Fitting a helical minibinder to calpain small subunit 1

The chemical problem at this site on calpain small subunit 1 is one of covering a mostly helical patch of aromatic and aliphatic side chains while also accommodating the lysines, arginine and glutamates around it. Burying the greasy surface can pay, but burying a charge without a partner is costly.

Target sequence: MEVSATELMNILNKVVTRHPDLKTDGFGIDTCRSMVAIMDSDTTGKLGFKEFTYLWNNIKKWQAIYKQFDIDRSGAIGSSELPGAFEAAGFRLNEHLYSMIIQRYSDEGGNTDFDNFISCLVRLDATFRAFKSLDKDGTGQTQVNTQEWLQLTTYS

Starting design, a 67-residue minibinder: NNEDWDIFELFFKTYFRIMEFMEKNGFSEKTKKAFRKFAEELLNSDDWEDALERLERYFEELKEQVQ

Co-folded model of the target and the binder:
């Protein structure tokens, strides 16, 4: 029927335990609740078929990118490697945005582990999809009212 | 390499196909609840390929009940 945040956490951690090149202390329940909330288009608090399939396929793509851009094979992505990884995932951001991402998702050495990398991309992807739904002409610019703006920025 | 990710993807796709089949064919809530418990037990297995195979076999048997 639906996948809960606890179920998502359990299966993610089962997979990453077998993949030491995806360095992480594990996906926490708060991280998984956030991902479910971001993906839950029908407000059930759980992932339905479409939401789970979309999320899982993105994670499969992003874990391959993570491994590709972990150049020193430390299991984590350094700050110099992060822009390339994000561009491969389809996100070209300015330097200010990368600075904000590093501050929020990286450790003090500028290293981003796997669960933080995935958490960031899930939120970023959802934010771009929400913007695209408002950018009906595809110009890359749109007008939003205050409530729409708060909705976009609250999920970030 | 990606085999673990693919197994869980296919497991959950099969799980959702079974739930959709039960809804379409008017299966009771009691039967759906029993299936969900069975699927949870399969997910607790360390042999995920066997778990997927058993889920697929369940679906084939379920289809035979309707035909």
């Amino acid at each position: 029927m639906e996948v809960s945040a606890t179920e998502l956490m359990n299966i993610l951690n089962k997979v990453v335990t077998r993949h030491p090149d995806l360095k992480t202390d594990g996906f926490g329940i708060d991280t998984c609740r956030s991902m479910v909330a971001i993906m839950d288009s029908d407000t059930t608090g759980k992932l339905g078929f479409k939401e789970f399939t979309y999320l899982w396929n993105n994670i499969k793509k992003w874990q391959a990118i993570y491994k590709q851009f972990d150049i020193d094979r430390s299991g984590a992505i350094g700050s110099s490697e992060l822009p390339g990884a994000f561009e491969a995932a389809g996100f070209r951001l300015n330097e200010h945005l990368y600075s904000m991402i590093i501050q929020r998702y990286s450790d003090e050495g500028g290293n981003t582990d796997f669960d933080n990398f995935i958490s960031c991309l899930v939120r970023l992807d959802a934010t771009f999809r929400a913007f695209k739904s408002l950018d009906k002409d595809g110009t890359g610019q749109t007008q939003v009212n205050t409530q729409e703006w708060l909705q976009l920025t609250t999920y970030s | 390499n990606n085999e673990d990710w693919d197994i869980f993807e296919l497991f959950f796709k099969t799980y959702f196909r079974i739930m959709e089949f039960m809804e379409k064919n008017g299966f009771s809530e009691k039967t759906k609840k029993a299936f969900r418990k069975f699927a949870e037990e399969l997910l607790n297995s360390d042999d995920w390929e066997d778990a997927l195979e058993r889920l697929e076999r369940y679906f084939e048997e379920l289809k035979e009940q309707v035909q």

All structures and binding outcomes here came from computation, and none was measured. The binder's first helix made most of the starting contacts, with its Trp5 nestled among target residues including Val15, Trp56, Ile59 and Phe114. Each variant was compared with the parent sequence, meaning the best design up to that point.

The first variant was F8A+M19S. Binder Phe8 lay against target Ile11, Val15 and Trp56, and binder Met19 against target Met1. The pair was predicted to be tolerated, and the parent stayed. Ala8 still reached Ile11 and Trp56, and Ser19 still met Met1, suggesting that neither large side chain was essential.

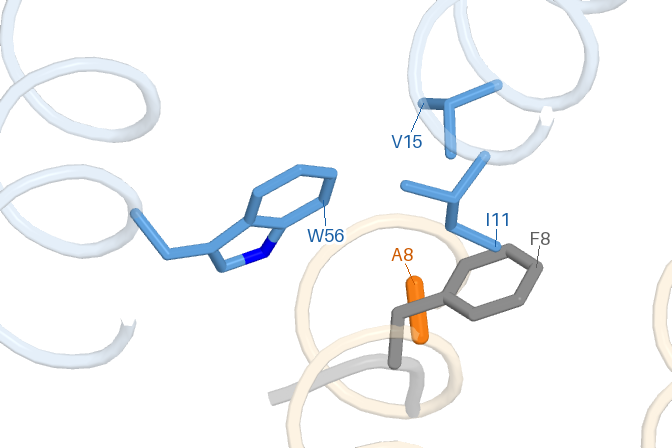
F8A near target Ile11, Val15 and Trp56, with the old side chain gray, the new one orange and target residues blue. The close-ups each come from a single predicted structure, whose polar contacts are dashed; the discussion ignores those that don't recur across predictions.

Y15M+M19S changed two binder residues that touched target Met1, with Tyr15 also hydrogen bonding to its backbone. Predicted affinity increased, and this became the parent sequence. Met15 kept the nonpolar contact without the hydrogen bond, while Ser19 only grazed Met1. The contacts did not explain the gain, and neither mutation was tested alone.

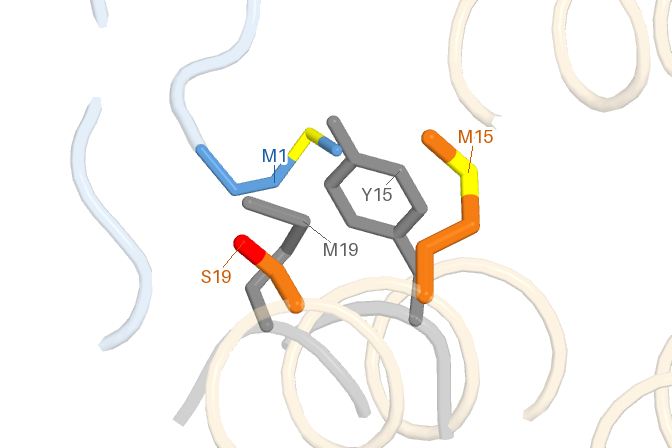
Y15M+M19S beside target Met1.

E9Y replaced a binder glutamate that rested on target Trp56 and formed a salt bridge with Lys60. Predicted binding was stronger, so Tyr9 was carried forward. Its ring lay against target Phe49, Thr53 and Trp56. Covering this aromatic patch was probably worth more than an exposed ion pair.

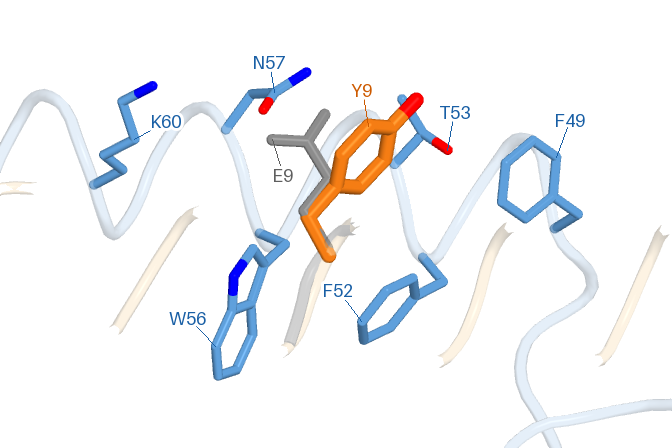
E9Y among target Phe49, Phe52, Thr53, Trp56, Asn57 and Lys60.

In the binder's second helix, L43I altered a leucine that only brushed target Ile11 and Lys14. Predicted affinity was essentially unchanged, and Leu43 remained. Ile43 sat more closely against Ile11, apparently too small a difference to matter.

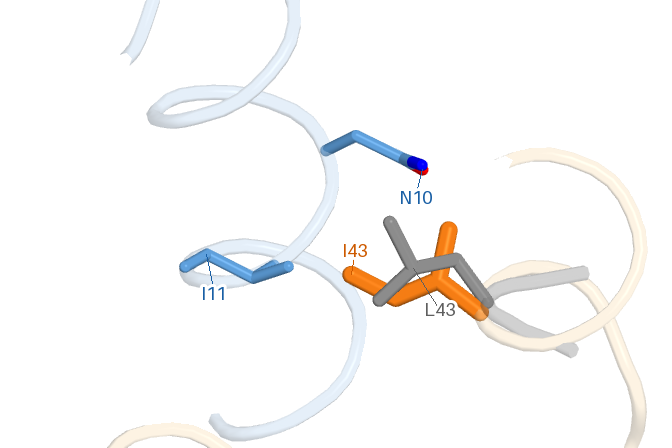
L43I near target Asn10 and Ile11.

F16V shortened a binder side chain that spanned target Met1, Gly48 and Phe49. It was predicted to be damaging and was set aside. Val16 reached only Phe49, so in this parent the ring seemed to supply coverage that valine could not.

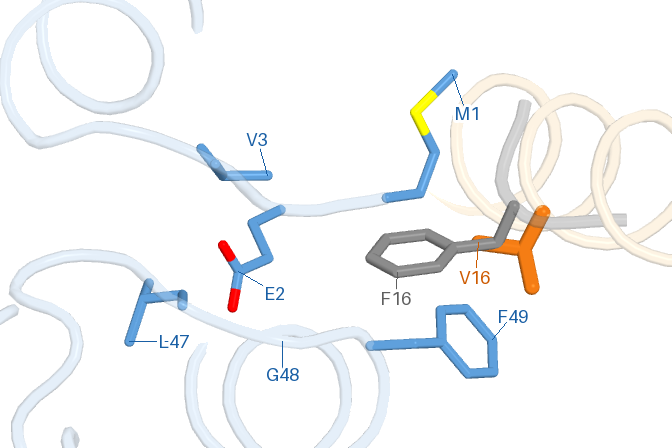
F16V with target Met1, Glu2, Val3, Leu47, Gly48 and Phe49.

Next came Y9I+K13F+S19V+N44D. Binder Tyr9 covered target Phe49, Thr53 and Trp56, and binder Lys13 touched Phe49, while Ser19 and Asn44 skimmed target Met1 and Lys14, respectively. Predicted binding was much weaker, and the set was dropped. Ile9 touched Phe52, Thr53 and Trp56, Phe13 stayed on Phe49, Val19 met Met1, and Asp44 remained peripheral. Binder Phe12 and Phe16 both lost Met1. Removing the ring at position 9 may have contributed, but no single mutation could be blamed.

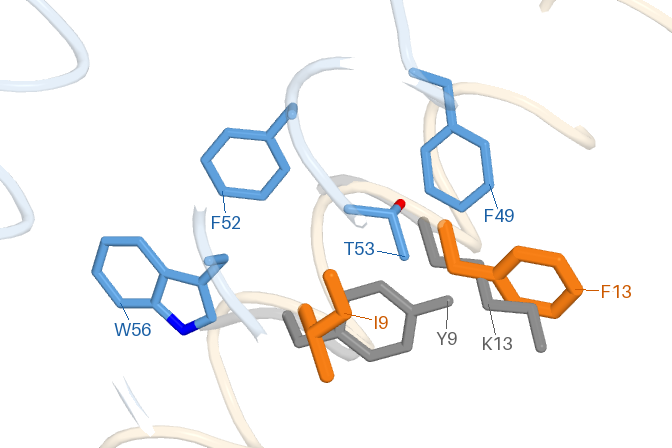
Y9I+K13F near target Phe49, Phe52, Thr53 and Trp56.

F12V trimmed a binder ring that contacted target Met1, Val3, Ile11 and Phe52. The change was predicted to be tolerated, without displacing the parent. Val12 kept only Phe52, but binder Tyr9 gained contact with Phe52 and a hydrogen bond to Thr53, which may have compensated.

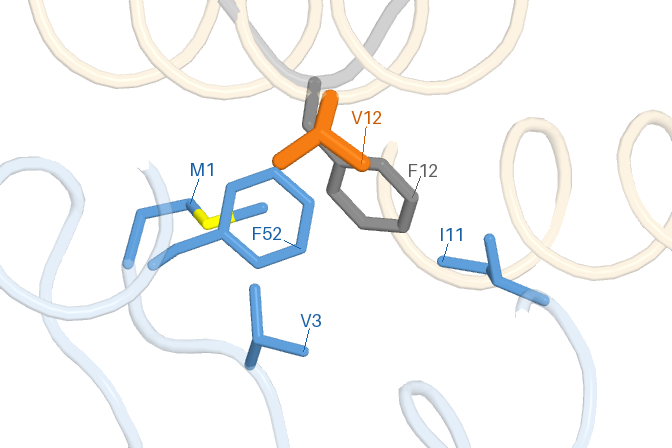
F12V amid target Met1, Val3, Ile11 and Phe52.

W48Q, in the binder's third helix, removed an indole lying along target Lys14 and Arg18. Predicted affinity held level, and the parent was retained. Gln48 made only glancing contact with either residue, implying that the large ring contributed little at this charged edge.

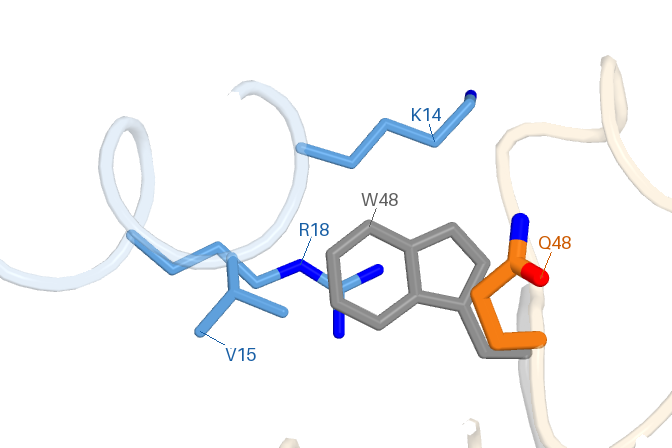
W48Q beside target Lys14, Val15 and Arg18.

Y9K put a positive charge where the binder's tyrosine covered target Phe49, Thr53 and Trp56. Predicted affinity decreased, so Tyr9 stayed. Lys9 touched Trp56 and hydrogen bonded to Asn57 but left Phe49 and Thr53. Like the original glutamate, a flexible charged chain seemed a poor substitute for a broad ring.

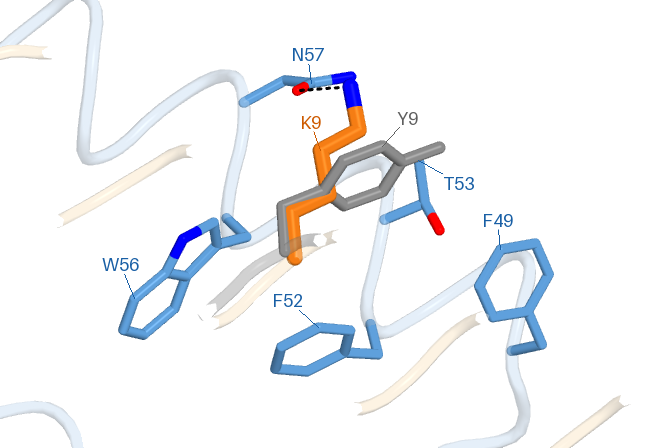
Y9K with target Phe49, Phe52, Thr53, Trp56 and Asn57.

N2D changed a binder asparagine that touched target Lys60 and hydrogen bonded to Gln63. It was neutral by the score and was not adopted. Asp2 made the same contacts, and its charge yielded no salt bridge with Lys60.

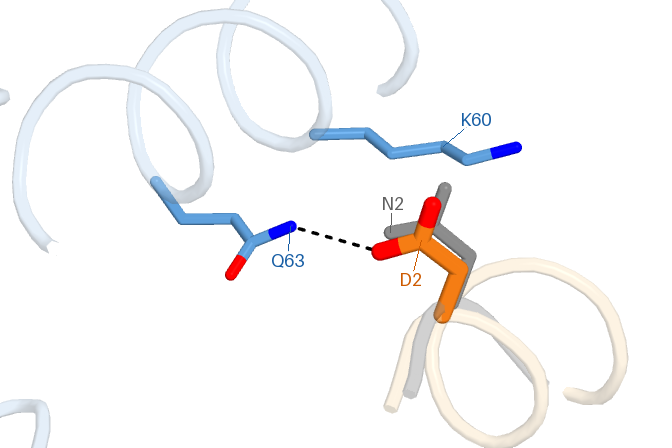
N2D near target Lys60 and Gln63.

F12Y added a hydroxyl to the binder ring contacting target Met1, Val3, Ile11 and Phe52. This was predicted to be advantageous, and Tyr12 entered the parent sequence. It touched the same residues with no new hydrogen bond, leaving the reason for the gain unclear.

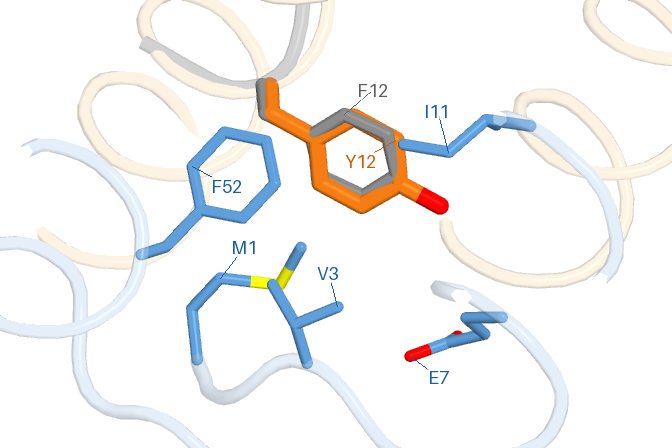
F12Y with target Met1, Val3, Glu7, Ile11 and Phe52.

F16V was then tried on the Tyr12 parent, where binder Phe16 touched target Met1 and Phe49. The variant was inferior by the score and was discarded. Val16 kept only Phe49, and binder Phe8 lost target Lys14 and Val15. New polar contacts, including a salt bridge from binder Asp4 to target Arg18, apparently did not offset the lost packing.

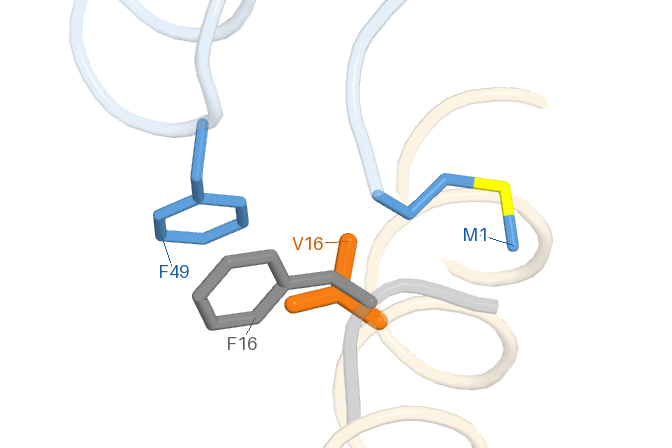
F16V beside target Met1 and Phe49.

F8G+Y12I+F16V+W48I replaced four binder aromatics together. On the target, Phe8 had touched Ile11, Lys14, Val15 and Trp56; Tyr12 had touched Met1, Val3, Ile11 and Phe52; Phe16 had covered Met1 and Phe49; and Trp48 had lain along Lys14 and Arg18. Predicted affinity increased, and all four mutations passed into the parent sequence.

Gly8 made little contact, Ile12 held Ile11 and Phe52, and Ile48 kept Lys14 and Arg18. Val16 now reached both Met1 and Phe49, unlike in either single mutant. Binder Trp5 gained target Val16, and binder Asp4 formed a salt bridge with Arg18. Shrinking several side chains together may have let the helix settle differently, though the credit could not be divided among them.

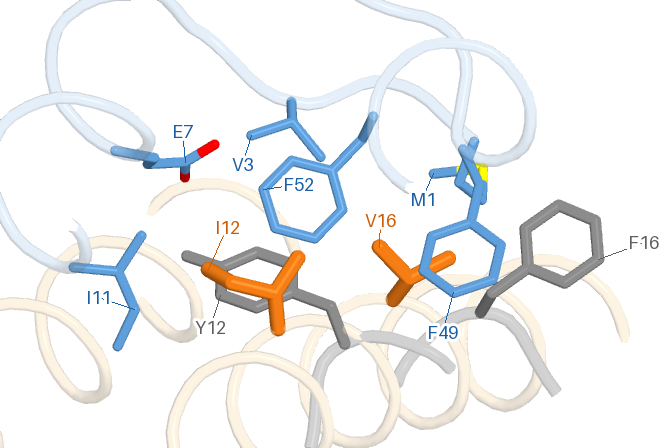
Y12I+F16V with target Met1, Val3, Glu7, Ile11, Phe49 and Phe52.

R36L exchanged a binder arginine that formed a salt bridge with target Glu7 and a hydrogen bond to the backbone of Glu2. Predicted binding was weaker, and Arg36 was kept. Leu36 hardly reached Met1 and Glu7, and the loss probably reflected its inability to make either polar interaction.

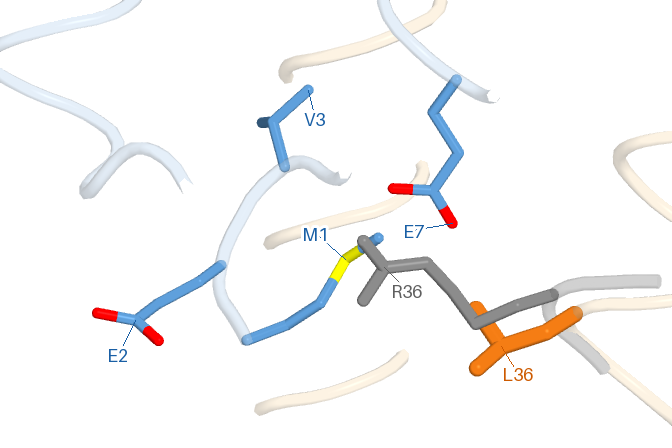
R36L near target Met1, Glu2, Val3 and Glu7.

In N1S+G8A+R36K+E40K, binder Arg36 was the only well-engaged residue replaced, with its links to target Glu2 and Glu7. Asn1 lightly touched target His19, Gly8 was near Ile11, Val15 and Trp56, and Glu40 skirted Thr6 and Asn10. The combination was predicted to be damaging and went no further. Ser1 and Lys40 stayed marginal, Ala8 pressed against Ile11 and Trp56, and Lys36 kept the salt bridge but lost the backbone hydrogen bond. Either that loss or crowding by the alanine could have mattered, but neither was isolated.

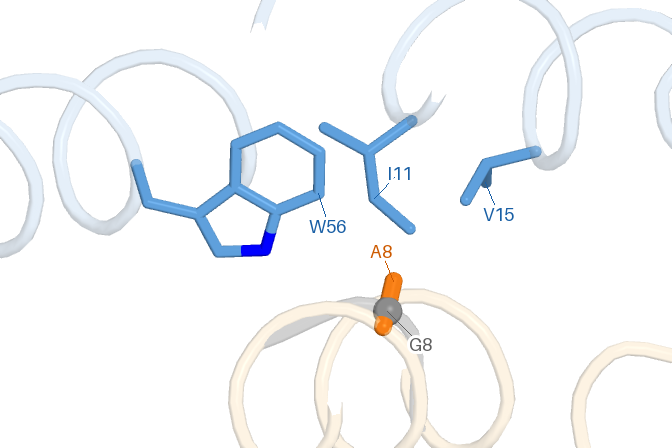
G8A with target Ile11, Val15 and Trp56.

Y9W enlarged the binder ring that by now covered target Phe49, Phe52, Thr53 and Trp56 and hydrogen bonded to Thr53. The mutation was predicted to be tolerated, and the parent stood. Trp9 reproduced all those contacts, suggesting that either aromatic with a hydrogen-bonding group suited the patch.

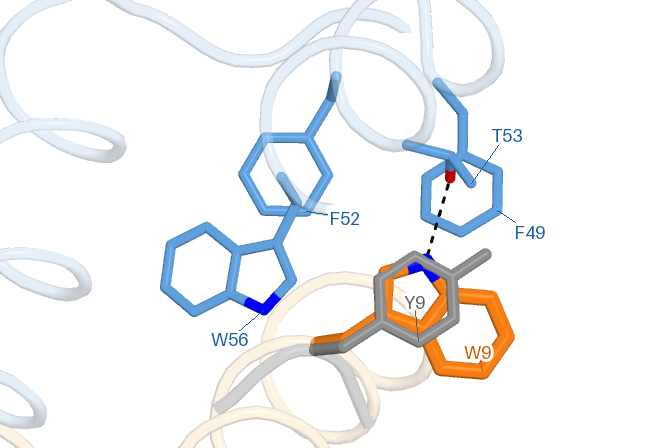
Y9W against target Phe49, Phe52, Thr53 and Trp56.

M15N shortened a binder methionine that in this parent lay against target Glu7. Predicted affinity decreased, and Met15 was retained. Asn15 scarcely reached Glu7, binder Arg36 lost both its polar links, and binder Val16 lost target Phe49. The methionine may have helped hold this corner of the interface together.

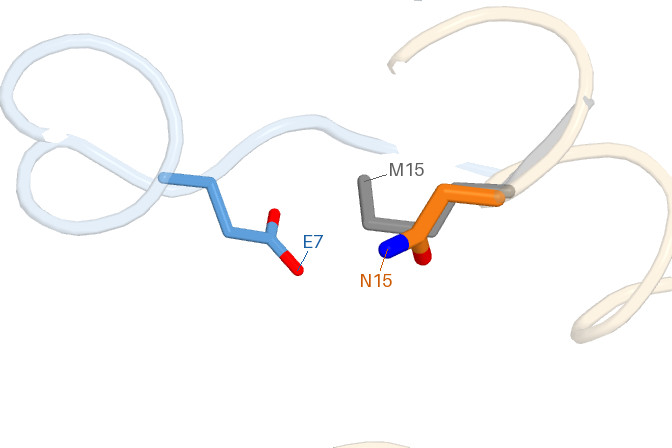
M15N beside target Glu7.

The best design overall came from the F8G+Y12I+F16V+W48I variant and differed from the start by F8G+E9Y+F12I+Y15M+F16V+M19S+W48I. It was far superior to the start by the score, and its interface was predicted with confidence.

Final design: NNEDWDIGYLFIKTMVRISEFMEKNGFSEKTKKAFRKFAEELLNSDDIEDALERLERYFEELKEQVQ

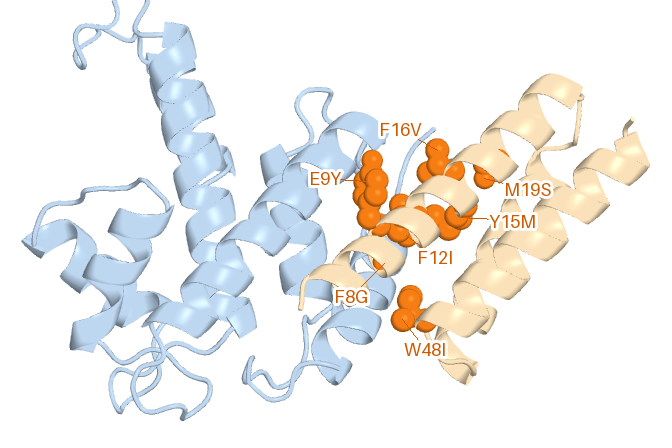
The whole final complex, with the target pale blue, the binder pale orange and side chains that differ from the start as orange spheres.

For this target, the predictions favored a binder helix with Trp5 in the hydrophobic pocket around target Trp56, although that tryptophan was never varied, and tyrosine or tryptophan at binder position 9 over target Phe49, Phe52, Thr53 and Trp56. They also favored Arg36 pairing with target Glu7 and the Glu2 backbone, with Met15 nearby. Binder Asp4, Asp6 and Glu49 provided salt bridges to target Arg18 and Lys60, though their value went untested.

Binder positions 8, 12, 16 and 48 did best as a compact set of glycine, isoleucine, valine and isoleucine, while positions 2 and 43 accepted conservative swaps. The changes to avoid, according to the predictions, were a charged side chain at position 9, leucine at 36, asparagine at 15, and valine at 16 while the neighboring binder aromatics remained in place.